Interviewer: How does a nanobody grip a site that mixes aromatic and aliphatic side chains with exposed charges of both signs? The target is a NimA-like FMN-containing flavoprotein from Actinomycetes.

Target sequence: MTQEILDQRAAAVIEANKYLTLGTVDAAGLPWVTPVYFTPDGHDAFYWASSPDAAHSRNLTARPDVSIAIFDSSVPIGGGSAVYFRAYATEVPADELERCASVFAARFPELRSYTAAELSGASELRLYQAKPTEHWLMVRGSDPDYGTGTDSRHPVWPRG

Starting nanobody: QVQLQESGGGLVQPGGSLRLSCAASGSISSDNLMGWYRQTPGNQRELVATINTDGRANYADSLKGRFTISRENAENTVYLQMNSLKPEDTAIYYCKYRDIEGPAPFEIYWGQGTQVTVSS

Modelled complex:
């Protein structure tokens, strides 16, 4: 009951937002942050397209442990919610690329659909995935149903 | 908005050399991919070379050793040095720009193209 509502809130935050903020670590061990357009694949993966030459792509290739935040920064003060993740990020493997590219293309009809061929080989872009290992919902301390007086991260399983 | 100004095309004999240049202006991102593609009639544009802001270059396998891409970041300009030119290099060469810094690297810009003709 209580956990189911928190899980549904987390799923709603994921579905409502077009960007995730990706945290990677560079060669010097310093944090790097990059917002990307993403598509969830159920709750098992997030996909985005990037150049393999971009800094965040080089970072995650060397160090696949990443962190993710998803939130709507445009809501009024006090109305915000956020979902956080630990994940492993990689380029989508060649044998999964056609399926994952189809999932990526389906969420944003305003974007041109990219085929597997356009995300591989001599093309400038690749498809990346993050597979979450941990998921949290931010619960404000003032939340009337779940707040405890202090802002907190609650483990969630955002099944849609 | 990004605008691309190409130059350096022309007519050349087999075995000769040309240097293409492409200057980018407008809203230039701090991390971008620029490069050259070429097209013959009835075919899709094919990769020649790309180079990012850090100087990381990629080449079509068939062109390695004959063509060199470079860039001057202060002027947002990329160059393609083409040596040992062959009649099959005859094509329209297009400059391309892609922002790879931003969250959505889907917008690309093309130059109008410059003709390279290698005649026997």
């Amino acid at each position: 009951m209580t956990q189911e509502i928190l899980d549904q809130r987390a799923a709603a935050v994921i579905e409502a937002n077009k960007y995730l903020t990706l945290g990677t670590v560079d060669a010097a061990g310093l944090p790097w942050v990059t917002p990307v357009y993403f598509t969830p694949d159920g709750h098992d993966a997030f996909y985005w397209a990037s150049s393999p030459d971009a800094a965040h792509s080089r970072n995650l290739t060397a160090r696949p442990d990443v962190s993710i935040a998803i939130f709507d920064s445009s809501v009024p003060i006090g109305g915000g919610s956020a979902v956080y993740f630990r994940a492993y990020a990689t380029e989508v493997p060649a044998d999964e690329l056609e399926r994952c590219a189809s999932v990526f293309a389906a969420r944003f009809p305003e974007l041109r659909s990219y085929t597997a061929a356009e995300l591989s080989g001599a093309s400038e872009l690749r498809l990346y995935q993050a597979k979450p290992t941990e998921h949290w919902l931010m619960v404000r301390g003032s939340d009337p149903d779940y707040g405890t007086g202090t802002d907190s991260r609650h483990p969630v399983w955002p099944r849609g | 908005q990004v605008q691309l100004q190409e130059s350096g095309g022309g007519l050349v004999q087999p075995g000769g050399s040309l240097r293409l240049s492409c200057a980018a202006s407008g809203s230039i991102s701090s991390d971008n991919l620029m490069g050259w593609y070429r097209q013959t009639p009835g075919n899709q544009r094919e990769l020649v070379a790309t180079i990012n802001t850090d100087g990381r270059a990629n080449y079509a396998d068939s062109l390695k050793g004959r063509f060199t891409i470079s860039r001057e970041n202060a002027e947002n300009t990329v160059y393609l040095q083409m040596n040992s030119l062959k009649p099959e290099d005859t094509a329209i060469y297009y400059c391309k720009y892609r922002d790879i810094e931003g969250p959505a690297p889907f917008e690309i810009y093309w130059g109008q193209g410059t003709q390279v003709t290698v005649s026997s």

Designer: It has to cover the greasy parts while giving polar groups partners. Numbering runs sequentially along each chain, not by an antibody scheme. At the start, the binder's CDR3 lies across target Tyr19, Tyr37 and Leu125, its Lys96 and Arg98 pair with target Glu124, and CDR2 meets target Asp53 and Arg58. Every structure and outcome here is computed, with no experimental confirmation.

Interviewer: What does changing phenylalanine 106 to tryptophan, in CDR3, do to complex formation?

Designer: It is predicted to favour it, and this mutant becomes the running best. Phe106 packs among target Tyr37, Ala49, Phe104, Leu111, Tyr114 and Leu125. Tryptophan keeps Tyr37, Leu111 and Tyr114 and adds Arg112, hydrogen-bonding to its backbone. The indole NH, which phenylalanine lacks, plausibly helps, though CDR2 contacts also rearrange.

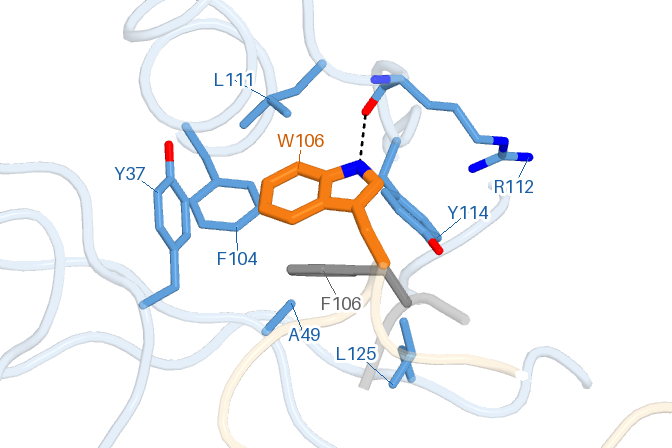
Phenylalanine 106 to tryptophan near target Tyr37, Leu111, Arg112 and Tyr114, with the old side chain gray, the new orange and target residues blue. Only one of the repeated predictions is pictured each time, with dashes for its possible hydrogen bonds; some don't hold up in repeat predictions, and the text doesn't count them.

Interviewer: Do arginine 98 to lysine and tryptophan 106 to methionine together make the binder less effective?

Designer: Yes, far less effective in the prediction, with no reliable placement on the target. Arg98's salt bridge to target Glu124 and Trp106's packing and hydrogen bond are both at stake, so neither change can be blamed alone.

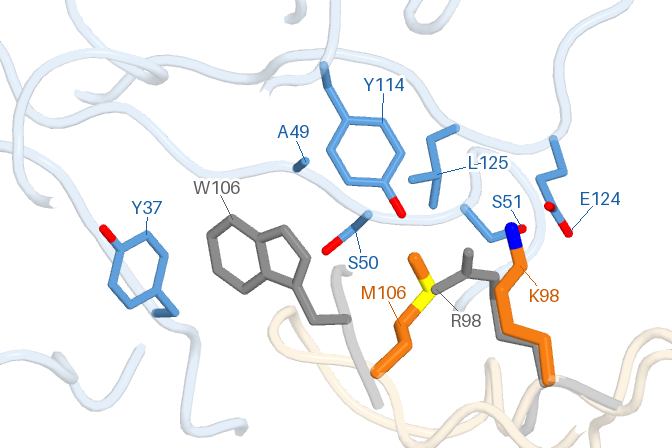
Arginine 98 to lysine and tryptophan 106 to methionine, overlaid on the earlier pose near target Tyr37, Tyr114 and Glu124.

Interviewer: Does asparagine 58 to lysine, in CDR2, give the target a stronger partner than the running best?

Designer: No, a roughly equivalent one is predicted, so Asn58 stays. Its hydrogen bond to the backbone of target Ala122 disappears, and lysine sits near the like charge of target Arg126. Apparently little depends on that bond.

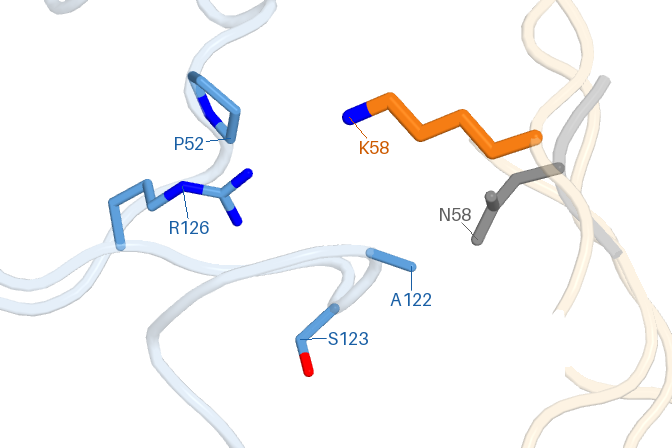
Asparagine 58 to lysine near target Ala122 and Arg126.

Interviewer: How does proline 103 to tyrosine affect complex formation?

Designer: It is predicted to be strongly disfavoured. Pro103 rests on target Tyr19 and makes a backbone-to-backbone hydrogen bond with target Tyr37, whereas the mutant has no dependable pose. Proline's rigid ring may shape CDR3 to meet that strand.

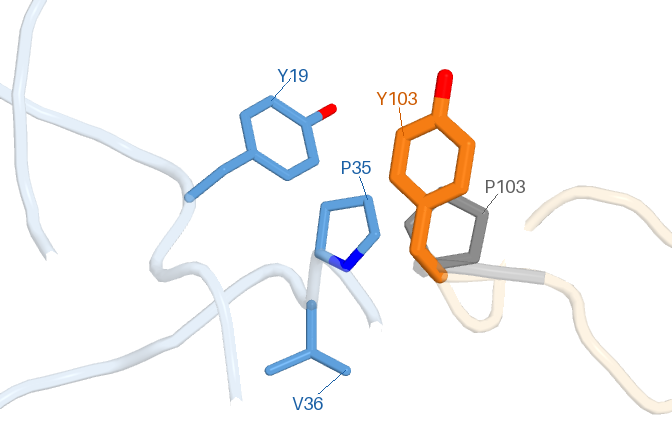
Proline 103 to tyrosine near target Tyr19, Pro35 and Val36.

Interviewer: Is the binder less effective with arginine 98 to glycine?

Designer: Yes, much less, as modelled, and its position becomes uncertain. Glycine has no side chain to pair with target Glu124 or lie against target Leu125, and it may loosen the loop too.

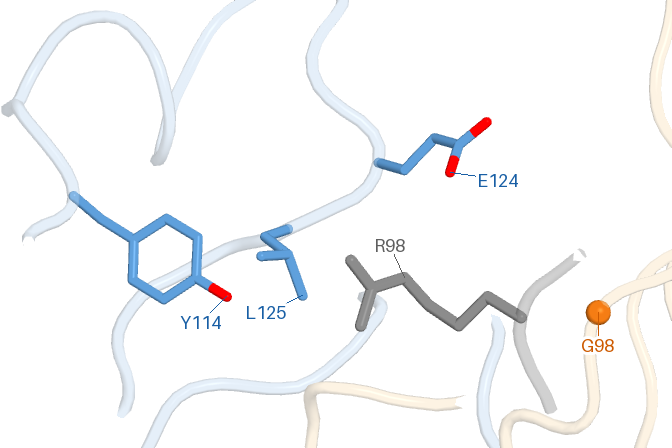
Arginine 98 to glycine near target Tyr114, Glu124 and Leu125.

Interviewer: Would glutamate 101 to tryptophan, also in CDR3, make a stronger partner?

Designer: No, a far weaker one is expected, without a credible pose. Glu101 packs against target Ala54 and Ala55 and hydrogen-bonds to the Ala55 backbone, at the start of a helix. A bulky indole probably cannot reproduce that fit.

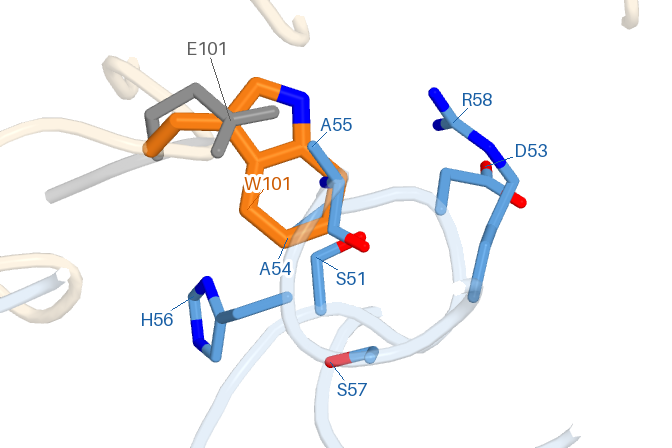
Glutamate 101 to tryptophan, overlaid on the earlier pose near target Ala54, Ala55 and His56.

Interviewer: What happens to complex formation with arginine 98 to histidine plus isoleucine 100 to phenylalanine?

Designer: It is predicted to be heavily disfavoured, and the binder shifts. His98 only grazes target Glu124 and Leu125, losing the salt bridge, while Phe100 keeps isoleucine's contacts with target Ser51, Asp53 and Ala54. That suggests position 98 is the trouble, but the changes are not separated.

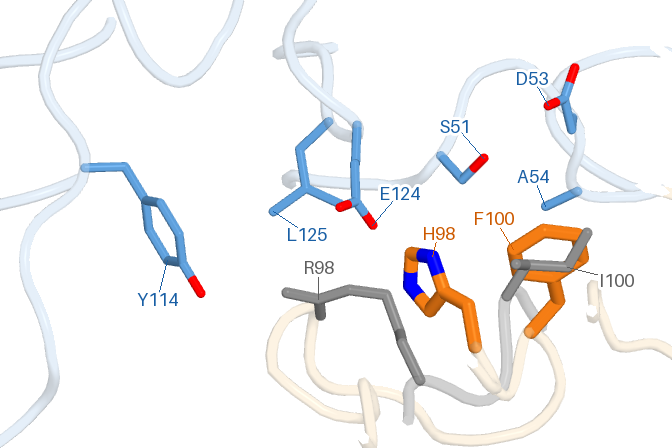
Arginine 98 to histidine and isoleucine 100 to phenylalanine near target Ser51, Asp53 and Glu124.

Interviewer: Does glutamate 107 to tryptophan, further along CDR3, make the binder less effective?

Designer: Yes, the prediction is far poorer, with no trustworthy pose. Glu107 merely brushes target Tyr19, so its contacts do not explain the loss.

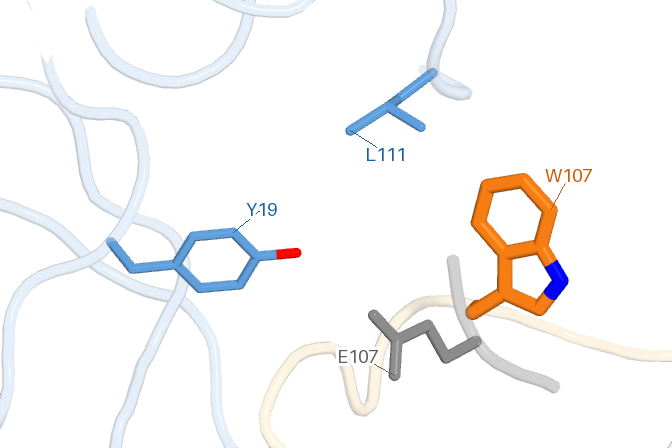
Glutamate 107 to tryptophan near target Tyr19 and Leu111.

Interviewer: And does glutamate 107 to lysine give a stronger partner?

Designer: No, a much weaker one is predicted, again without a settled pose. Both replacements remove a negative charge, so the glutamate might support the loop's shape or charge balance, but that is conjecture.

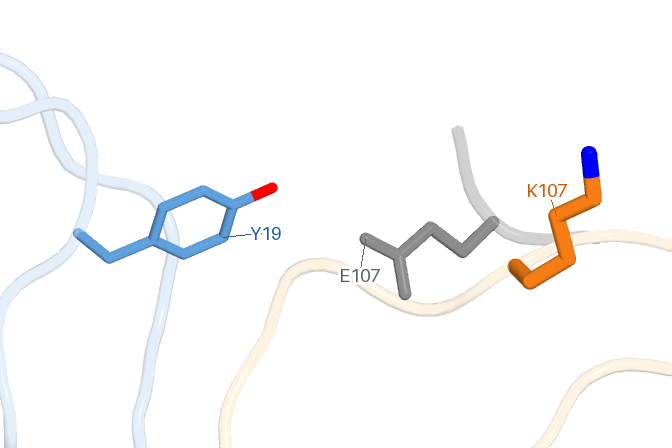
Glutamate 107 to lysine, overlaid on the earlier pose near target Tyr19.

Interviewer: How does complex formation respond to arginine 98 to phenylalanine?

Designer: It is strongly disfavoured in the model. The ring packs on target Ser51 and Leu125, but the salt bridge to Glu124 is gone, and binder Asn52 and Arg56 let go of target Asp53. Packing alone seems a poor substitute for arginine's charge and reach.

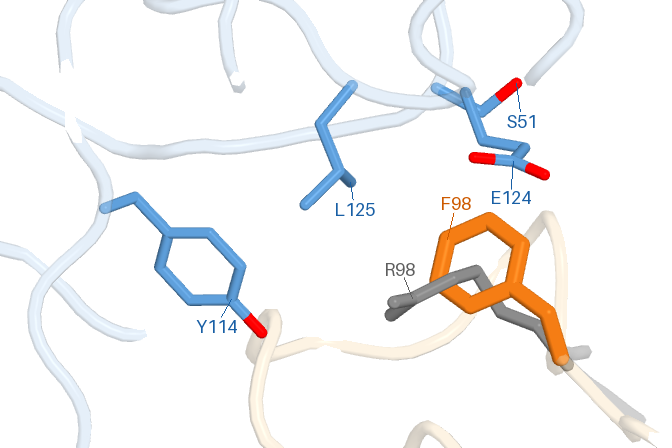
Arginine 98 to phenylalanine near target Ser51, Glu124 and Leu125.

Interviewer: Does alanine 104 to methionine, in CDR3, make the binder less effective?

Designer: Yes, it is predicted to be less effective. Alanine hardly reaches target Tyr19 and Tyr37, and methionine packs on both. However, binder Arg56 loses its salt bridge to target Asp53 and binder Glu101 leaves target Ala54, so the added bulk may disturb other contacts.

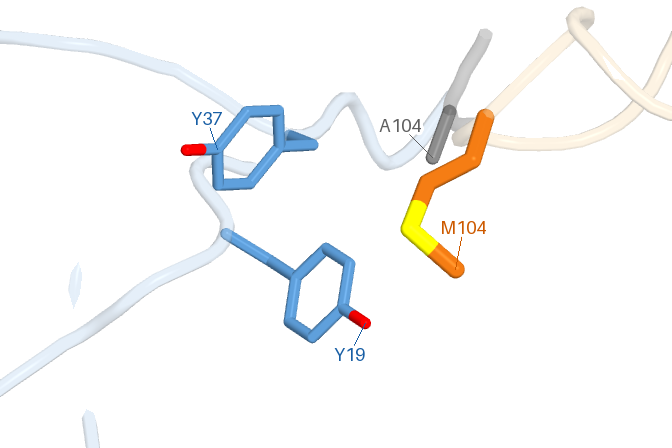
Alanine 104 to methionine near target Tyr19 and Tyr37.

Interviewer: Does alanine 104 to aspartate offer a stronger partner than the running best?

Designer: Yes, a stronger one is predicted, and it becomes the running best, keeping Trp106. Aspartate packs against target Tyr19 and hydrogen-bonds to it, while binder framework residue Leu47 gains contact with target Ala122. A short acceptor seems to suit this tyrosine's hydroxyl better than a long, greasy chain.

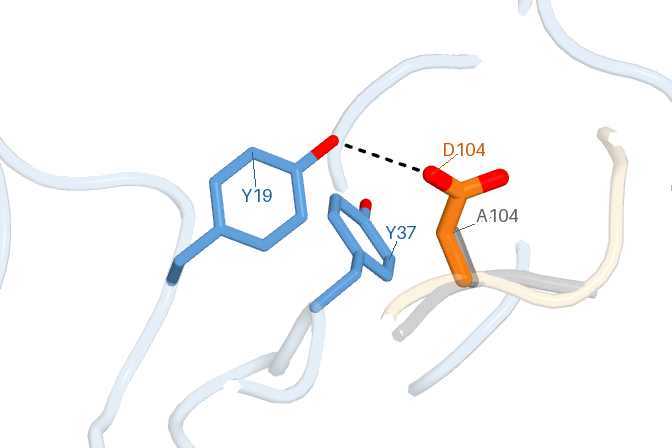
Alanine 104 to aspartate near target Tyr19 and Tyr37.

Interviewer: What does isoleucine 100 to leucine do to complex formation?

Designer: It is predicted to disfavour it. Leucine keeps target Asp53 and Ala54 but loses Ser51, and the hydrogen bond from binder Asn52 to target Asp53 goes too. These side chains are isomers, so shape probably matters here.

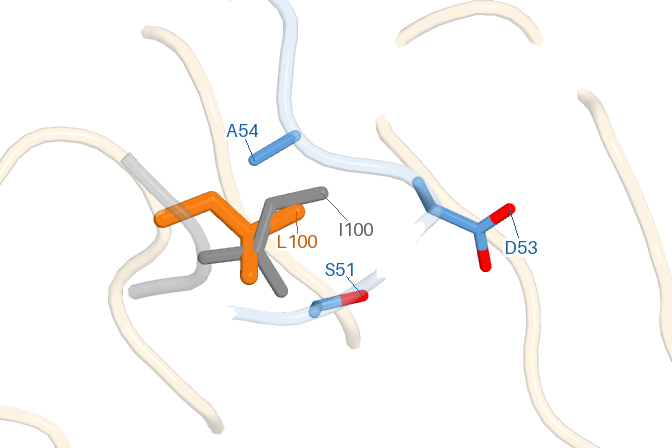
Isoleucine 100 to leucine near target Ser51, Asp53 and Ala54.

Interviewer: Is the binder less effective with glutamate 101 to arginine?

Designer: Yes, far less by prediction, and no convincing pose emerges. Like tryptophan, arginine is larger and lacks the carboxylate. Backbone NH groups at the start of a helix welcome acceptors, which may be why glutamate suits target Ala55.

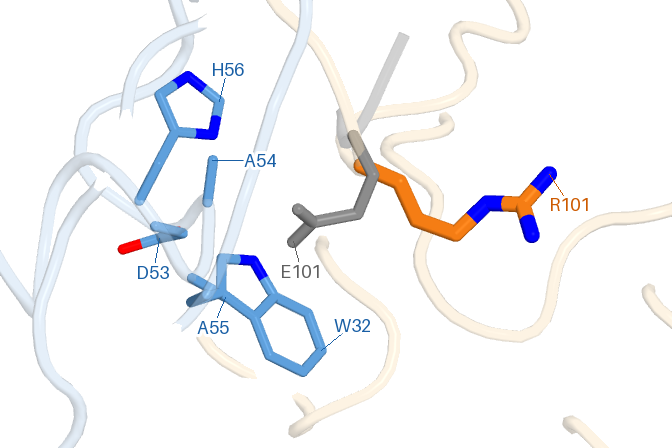
Glutamate 101 to arginine, overlaid on the earlier pose near target Ala54, Ala55 and His56.

Interviewer: Does arginine 56 to lysine, in CDR2, make a stronger partner?

Designer: No, an about equal one is expected, so Arg56 stays. Lysine keeps the salt bridge to target Asp53 and avoids arginine's closeness to the positive target Arg58. Either cation appears to serve.

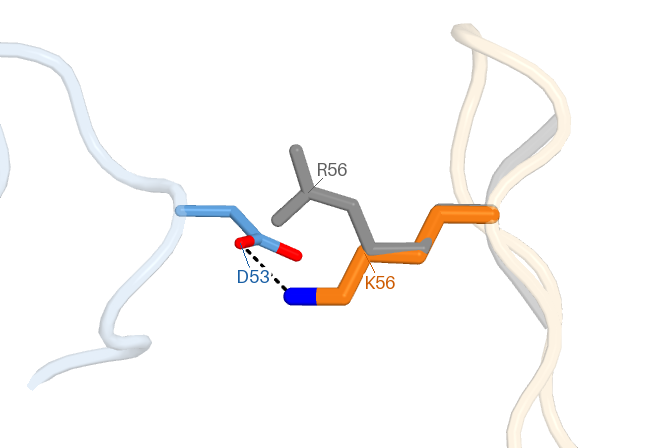
Arginine 56 to lysine near target Asp53.

Interviewer: How do serine 29 to alanine, in CDR1, and isoleucine 108 to tyrosine, in CDR3, affect complex formation?

Designer: Together they are predicted to favour it, and both are kept. Position 29 has no steady target contact before or after. Ile108 has none either, while tyrosine skims target Arg112 and Tyr114, and binder Pro105 gains packing on target Tyr37. These modest contacts do not establish which change helps.

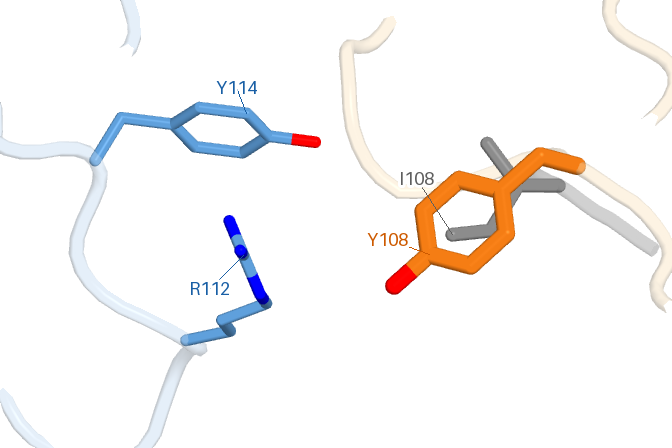
Isoleucine 108 to tyrosine near target Arg112 and Tyr114.

Interviewer: Which design is best overall?

Designer: That last mutant, carrying Ala29, Asp104, Trp106 and Tyr108. It is predicted to bind far better than the start, with a confidently modelled interface.

Final nanobody: QVQLQESGGGLVQPGGSLRLSCAASGSIASDNLMGWYRQTPGNQRELVATINTDGRANYADSLKGRFTISRENAENTVYLQMNSLKPEDTAIYYCKYRDIEGPDPWEYYWGQGTQVTVSS

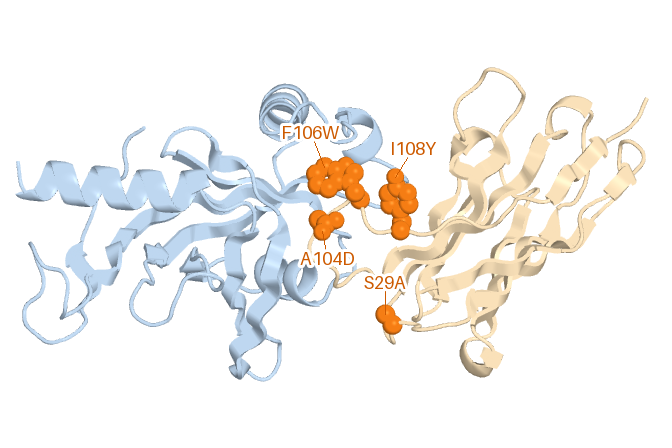
The whole final complex, with the target pale blue, the binder pale orange and side chains that differ from the start as orange spheres.

Interviewer: So what does this target want from a binder?

Designer: The predictions favour an interface carried by CDR3. They favour arginine at binder position 98, joining Lys96 at target Glu124; isoleucine at 100 against target Ser51, Asp53 and Ala54; and glutamate at 101 for the target Ala55 backbone. Target Tyr19 suits proline at 103 and a short acceptor, aspartate, at 104. Tryptophan at 106 packs among the target's tyrosines and bonds to its Arg112 backbone.

CDR2 looks more forgiving, accepting either cation at 56 and lysine at 58. Ala29 and Tyr108 are supported only as a pair. The predictions argue against removing the charge at 98, putting bulky or positive residues in place of Glu101 or Glu107, and using leucine at 100, tyrosine at 103 or methionine at 104.